The starting design is a 63-residue minibinder whose two helices lie across the strands of its target, an outer membrane protein beta-barrel domain-containing protein from Salmonella. All structures and effects described here come from computational prediction, not measurement.

Target sequence: MPVRHQVKITGEKKMNKMLLAGSAGIVLLSAAASPVWADDNASTFSLGYAQSHTNHAGTLRGVRLANNYEMSPDWGLTTSFAWLNGSQRYSDESSNGRVTTRYYSLLAGPSWKINNQLSLYSQVGPVLLHQRDHGINESDSKVGYGYSAGVAYTPVSNVAITLGYEGADFDATHNSGSLNSNGFNLGVGYRF

Starting binder sequence: ETAFERARRKFEEFLRAFRELEEAEDGEDREEGFRRLIEAFIEFSDALPAFVEEAMEEARRRQ

Structure prediction before any mutation:
Amino acid sequence: MPVRHQVKITGEKKMNKMLLAGSAGIVLLSAAASPVWADDNASTFSLGYAQSHTNHAGTLRGVRLANNYEMSPDWGLTTSFAWLNGSQRYSDESSNGRVTTRYYSLLAGPSWKINNQLSLYSQVGPVLLHQRDHGINESDSKVGYGYSAGVAYTPVSNVAITLGYEGADFDATHNSGSLNSNGFNLGVGYRF
Amino acid sequence: ETAFERARRKFEEFLRAFRELEEAEDGEDREEGFRRLIEAFIEFSDALPAFVEEAMEEARRRQ
């Protein structure tokens, strides 16, 4: 029976780095080689960096996946999934510890082609904020609604560059006040 | 299977892939999990257009 509990903590940083570098490269190359998306309507998959600031949780950083399906030459249906993480430490007279925050969003909405190289998009959908206080081993989750808007630039027919804004609002409890998130994302995509 | 049922099935597969990625314990499992998550996300996203088209066609038939 192996005893490996100590190893979990030390490997977390290395696993995240491998996940970003290796997986993103492999998936983009695999998707680019797949003929299954070469049907009548084009799809563009994007992978990006996302950063947000959330009240009382500080700066969160992570990744955004997005896909745009061209419904017609003029418009499309775009969907995105983002997950961001952050942590903050605290100390007071009775306790100290660390609060970790995770933010997840799943958004969808229309995109509009302005010309052959420029598109706009707007999205809405559910978001989830999960916080865990390691000092007292308590956690909480909040559900909210998110909204996003941005632009996609297609310098050549199979490459997209995206820049967007994503905001979210969560229901406040009576004594907690408003909780919201605002952030940006920057991504690169491939059109099939 | 209707377009709605297909989109729902793909969404459930996406959620499953994400849960599996969060539960992965080592680096190779995490890389594989991330690849599967992206594939599931693309499949879900590509299933949404058919649902939208069916909803629009139904709306036209009811005018």

On the binder's first helix, Phe14 and Phe18 meet target Phe81, with Phe18 also reaching target Trp83 and Tyr104. On the second, Phe41 lies across a broad target patch that includes Phe45, Leu65 and Phe81. Each candidate adds swaps to the best design so far, called the reference.

## Candidate 1: Glu25 and Asp46

Swapping Glu25 to Arg and Asp46 to Pro has a negative predicted effect on binding, and no reliable pose emerges. Glu25, in the loop, has no stable contact, while Asp46 grazes target Ser43, Asn67 and Tyr69. Proline may disrupt the second helix, but the two swaps are not tested separately.

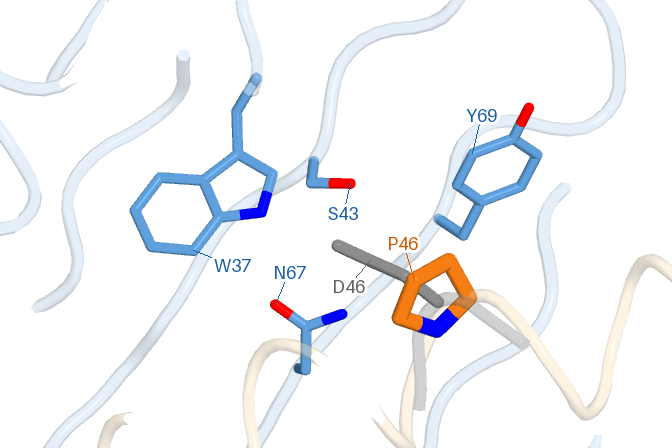
Asp46 to Pro, overlaid on the reference pose near target Trp37, Ser43, Asn67 and Tyr69, with the old side chain gray, the new one orange and target residues blue. Here and below, any dashes link polar atoms that lie close in one sampled model; the text goes by what most predictions agree on, which may be fewer bonds.

## Candidate 2: Glu22 and Ile38

Glu22 to Lys with Ile38 to Asp is predicted to be unfavorable, leaving the binder's placement uncertain. In the reference, Glu22 hydrogen-bonds to target Tyr104, and Ile38 rests on target Phe45 and Leu65. Either reversing a charge or putting one against a hydrophobic patch could be responsible.

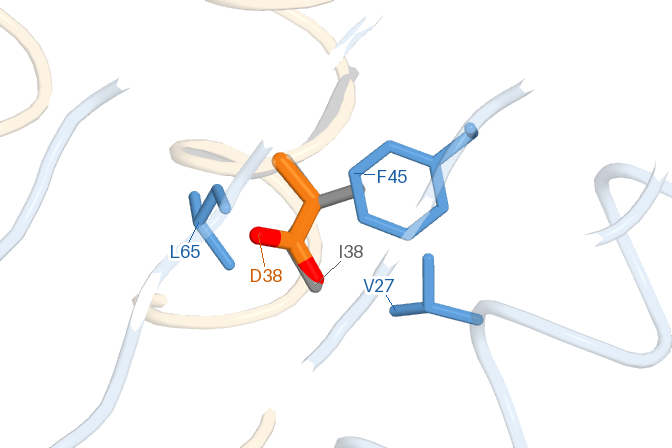
Ile38 to Asp, overlaid near target Val27, Phe45 and Leu65.

## Candidate 3: Phe11 and Phe51

Relative to the reference, Phe11 to Leu with Phe51 to Tyr strengthens the modelled association. Phe11 sits against target Leu106, which leucine only brushes, and position 51 has no lasting contact with either side chain. The contacts do not explain the gain. Both swaps carry forward.

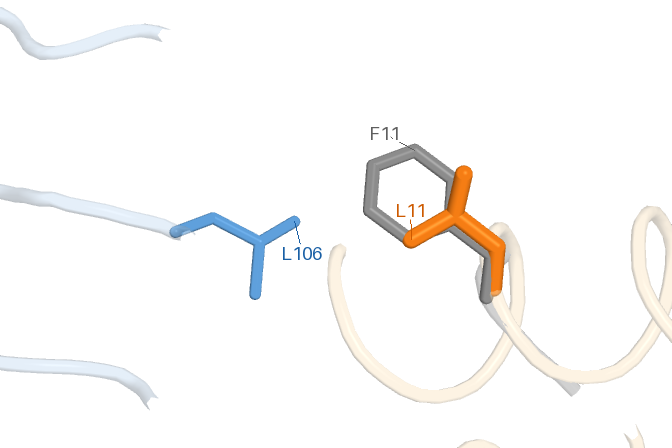
Phe11 to Leu beside target Leu106.

## Candidate 4: Glu22

Glu22 to Tyr makes for a much worse predicted binder, with no dependable pose. Glutamate both leans on target Tyr104 and hydrogen-bonds to it. A bulky, neutral ring probably cannot replace the flexible acidic side chain there.

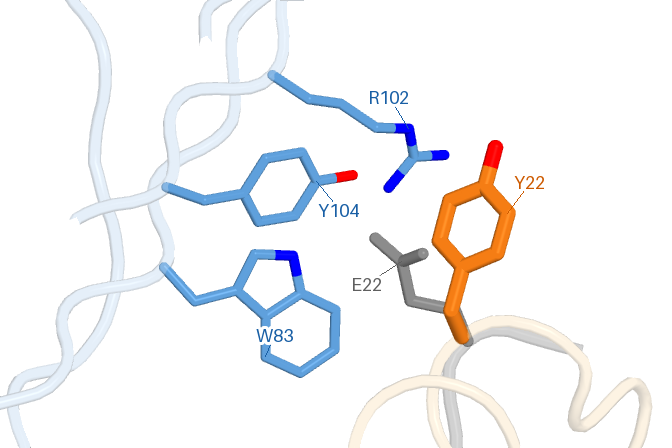
Glu22 to Tyr, overlaid near target Trp83, Arg102 and Tyr104.

## Candidate 5: Phe18

The computed effect of Phe18 to Tyr is strongly negative, and the pose becomes uncertain. Phe18 nestles among target Phe81, Trp83 and Tyr104. Tyrosine adds only a hydroxyl, which suggests that this aromatic cluster lacks the room or a polar partner for it.

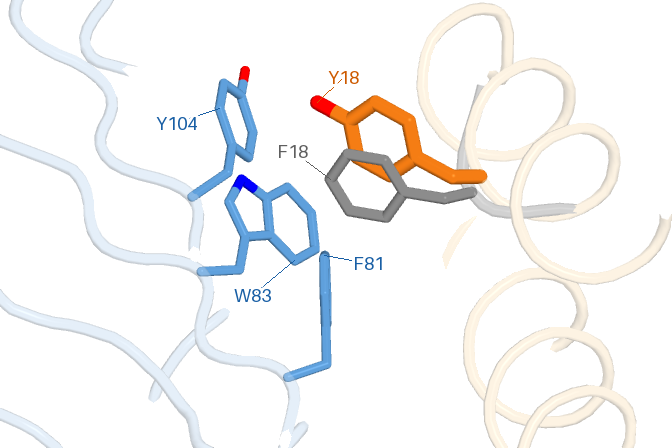
Phe18 to Tyr, overlaid near target Phe81, Trp83 and Tyr104.

## Candidate 6: Leu48

Leu48 to Ile is predicted to be highly unfavorable, and the binder cannot be placed reliably. Leu48 only skims target Leu77 and Thr79, which hardly explains so large a loss. Isoleucine branches closer to the backbone and may fit the helix less well.

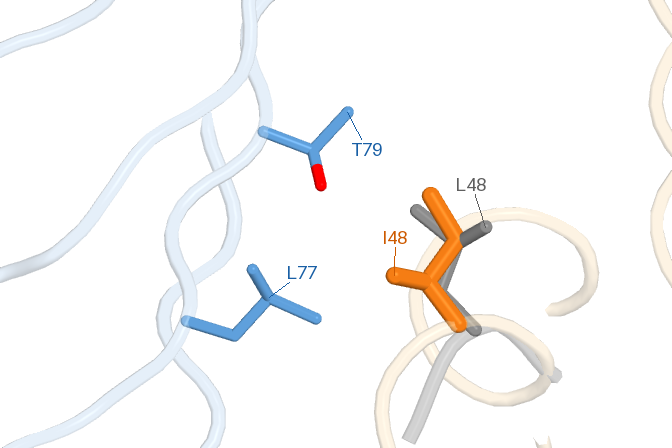
Leu48 to Ile, overlaid near target Leu77 and Thr79.

## Candidate 7: Pro49

Pro49 to Ala greatly strengthens the predicted association and joins the reference. Proline contacts target Tyr69, Met71 and Leu77, and alanine keeps only the first. As the pose shifts, Glu22 gains a salt bridge to target Arg102, Ser45 hydrogen-bonds to target Asn67, and Leu48 settles on target Leu77, although Ile38 leaves target Leu65. Alanine restores a backbone NH, so a more regular helix may be seating its neighbors better.

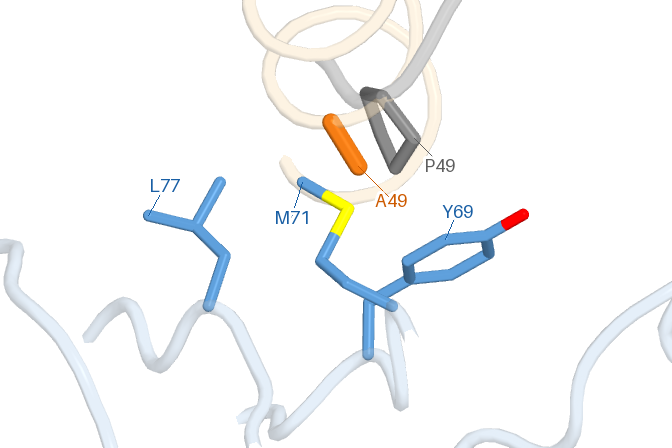
Pro49 to Ala beside target Tyr69, Met71 and Leu77.

## Candidate 8: Leu48

Leu48 to Ala is expected to make a much worse binder, and it yields no trustworthy pose. Leu48 now rests on target Leu77, and a methyl group is probably too short to maintain that hydrophobic contact.

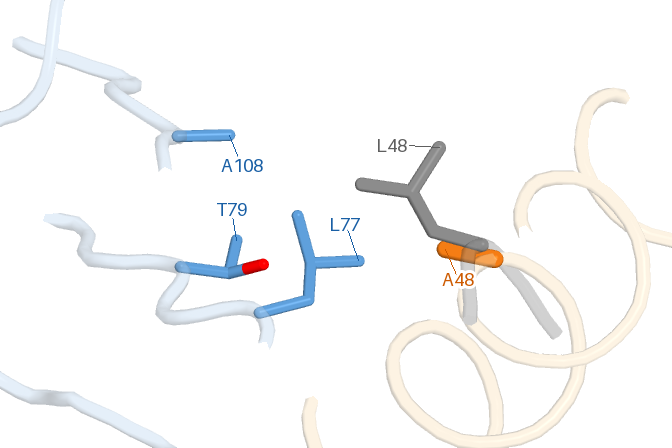
Leu48 to Ala, overlaid near target Leu77, Thr79 and Ala108.

## Candidate 9: Phe18 and Glu53

Together, Phe18 to Trp and Glu53 to Trp have a strongly negative predicted effect, with the placement left unresolved. Phe18 occupies the target's aromatic cluster, and Glu53 lies against target Met71. Tryptophan could crowd either site.

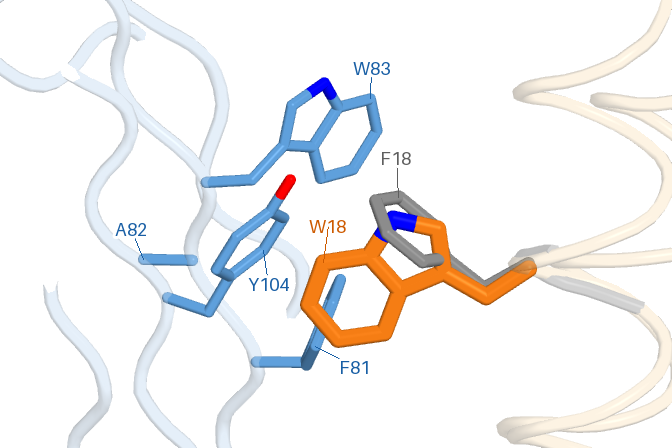
Phe18 to Trp, overlaid near target Phe81, Trp83 and Tyr104.

## Candidate 10: Asp26 and Ala49

Asp26 to Pro with Ala49 to Asn has essentially no predicted effect and is not kept. Position 26 stays out of steady contact, while Asn49 retains target Tyr69 and hydrogen-bonds to target Asn67. In the shifted pose, Phe4 meets target Ile26 and Val27, and Leu11 meets target Leu19. However, Ser45 loses its hydrogen bond, and Phe41 and Phe44 leave target Thr79, so gains and losses may cancel.

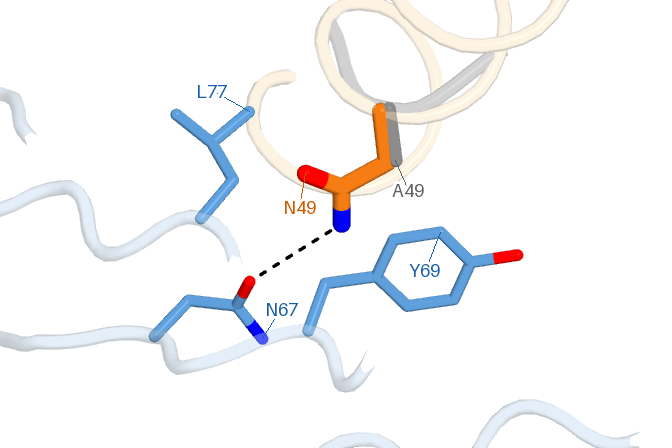
Ala49 to Asn near target Asn67, Tyr69 and Leu77, with the old binder overlaid on the new pose.

## Candidate 11: Leu37 and Glu39

Relative to the reference, Leu37 to Tyr with Glu39 to Ala sharply weakens the modelled association and gives no reliable pose. Leu37 fits against target Leu65 and Trp83, whereas Glu39 has no regular target partner. Crowding by tyrosine seems the likelier cause, though neither swap is isolated.

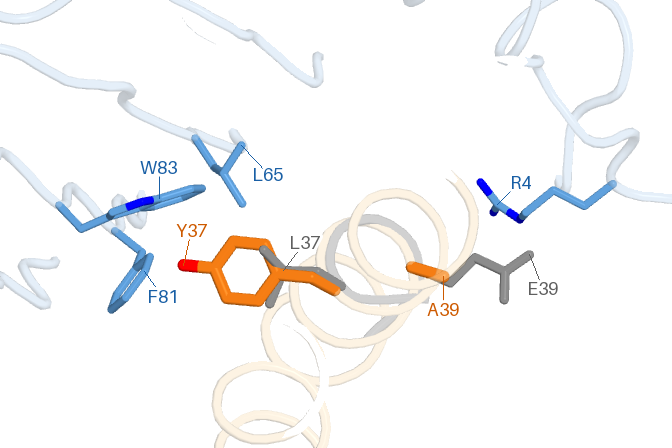
Leu37 to Tyr and Glu39 to Ala, overlaid near target Arg4, Leu65, Phe81 and Trp83.

## Candidate 12: Arg35

Arg35 to Tyr makes for a roughly unchanged binder in the prediction. Neither side chain engages the target consistently, and the reference keeps arginine.

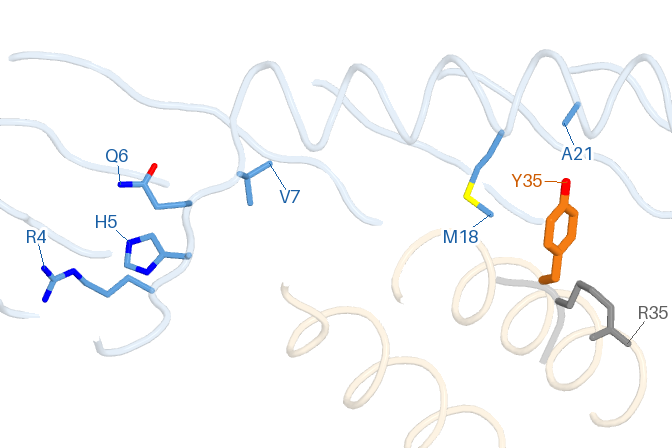
Arg35 to Tyr with target residues including Arg4, His5 and Met18.

## Candidate 13: Leu21 and Arg30

The computed effect of Leu21 to Ala with Arg30 to His is negative. Unlike leucine, Ala21 contacts target Trp83, while position 30 remains unengaged. The binder shifts, bringing Phe14 onto target Leu106, Ile38 onto target Leu65, and Glu25 into a salt bridge with target Arg102. Phe34 loses target Leu47 and Leu37 loses target Leu65, which may outweigh those gains.

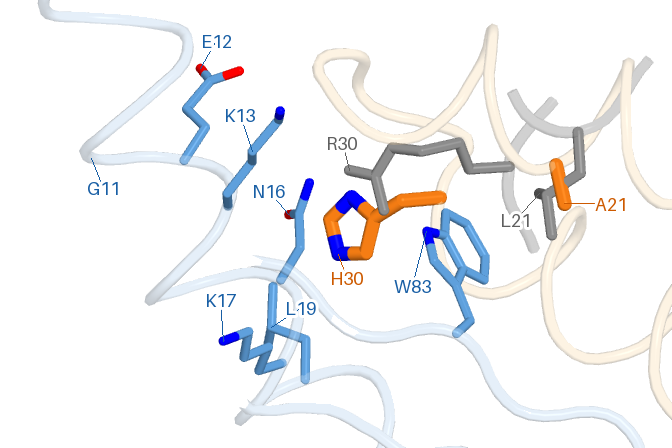
Leu21 to Ala and Arg30 to His with target residues including Lys17, Leu19 and Trp83.

## Candidate 14: Leu21

Leu21 to Tyr is predicted to be favorable and carries forward. Where leucine has no stable contact, tyrosine reaches target Met18 and Trp83, and the pose adjusts so that Phe34 also meets that tryptophan. The larger ring plausibly extends the packed surface.

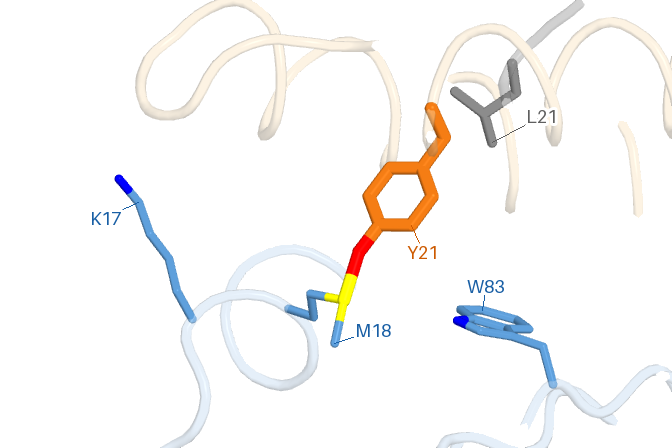
Leu21 to Tyr beside target Lys17, Met18 and Trp83.

## Candidate 15: Glu31

Glu31 to Ala does not appreciably alter the predicted association, so the reference stands. The pose moves, but neither side chain holds a contact with the target.

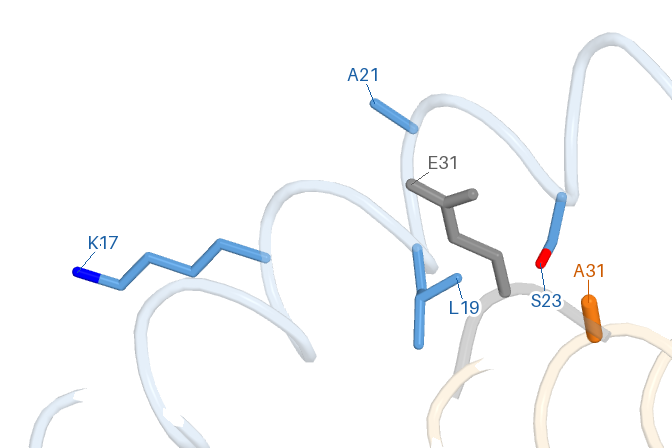
Glu31 to Ala with target Lys17, Leu19, Ala21 and Ser23.

## Candidate 16: Met56

Met56 to Arg makes for a much worse predicted binder. Both side chains lie against target Trp75, though the pose shifts, so contact alone does not explain the drop. This site may prefer a nonpolar partner to a charged one.

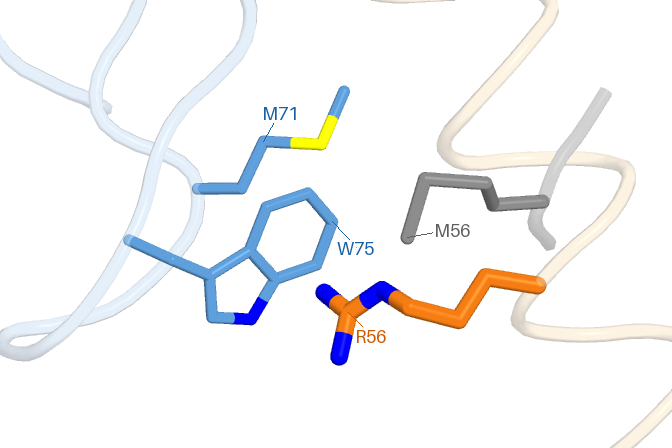
Met56 to Arg beside target Met71 and Trp75.

## Candidate 17: Ser45 and Leu48

Ser45 to Ala with Leu48 to Asn has a strongly negative computed effect, leaving the pose in doubt. Alanine lacks the hydroxyl for bonding to target Asn67, and asparagine offers target Leu77 a polar amide. Earlier swaps suggest that losing Leu48 could suffice, so the contribution of Ser45 is unknown.

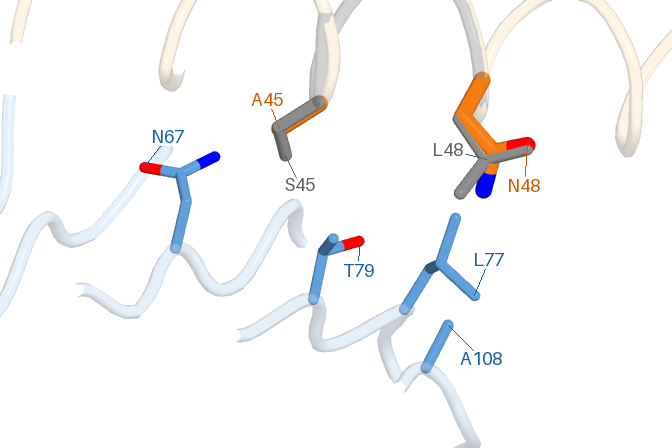
Ser45 to Ala and Leu48 to Asn, overlaid near target Asn67, Leu77 and Thr79.

## Candidate 18: Arg8

Arg8 to Ile is predicted to have essentially no effect and is not kept. This first-helix position has no persistent target contact before or after.

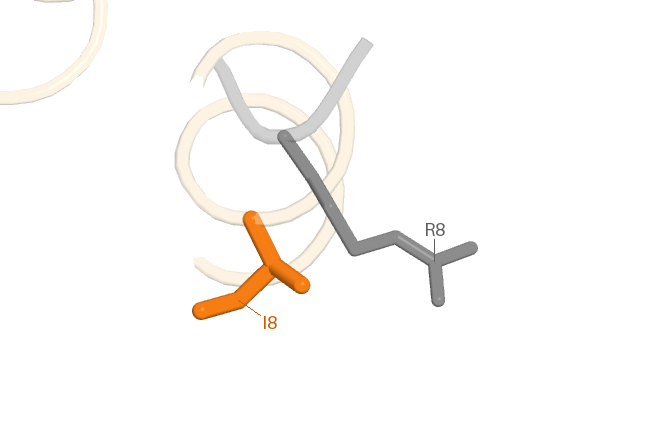
Arg8 to Ile, with no target residue near enough to draw.

## What the target favors

The best design is candidate 14, which carries Phe11 to Leu, Leu21 to Tyr, Pro49 to Ala and Phe51 to Tyr. It is predicted to bind far better than the start, with a confidently modelled interface.

Final binder sequence: ETAFERARRKLEEFLRAFREYEEAEDGEDREEGFRRLIEAFIEFSDALAAYVEEAMEEARRRQ

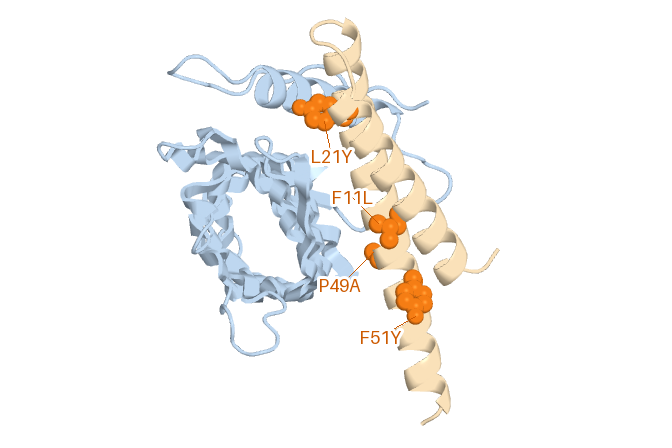
The final complex, with the target pale blue, the binder pale orange and side chains that differ from the start as orange spheres.

The predictions favor a largely hydrophobic face on two helices. Binder aromatics at 14, 18, 21 and 34 cover the area around target Phe81 and Trp83, with phenylalanine preferred at 18 and tyrosine at 21. Binder Leu37, Ile38, Phe41 and Ile42 cover the patch around target Phe45 and Leu65, though none is tested alone. Farther along, leucine at 48 suits target Leu77, and methionine at 56 suits target Trp75. The polar links run from binder Glu22 to target Arg102 and from binder Ser45 to target Asn67.

The clearest predicted gain comes from replacing the helical proline at 49 with alanine, while binder positions 8, 31 and 35 tolerate the swaps tried. The predictions argue against proline in the contacting stretch of the second helix, larger rings at 18, giving up the acid at 22, reshaping or shortening Leu48, and putting charge at hydrophobic contacts such as position 56.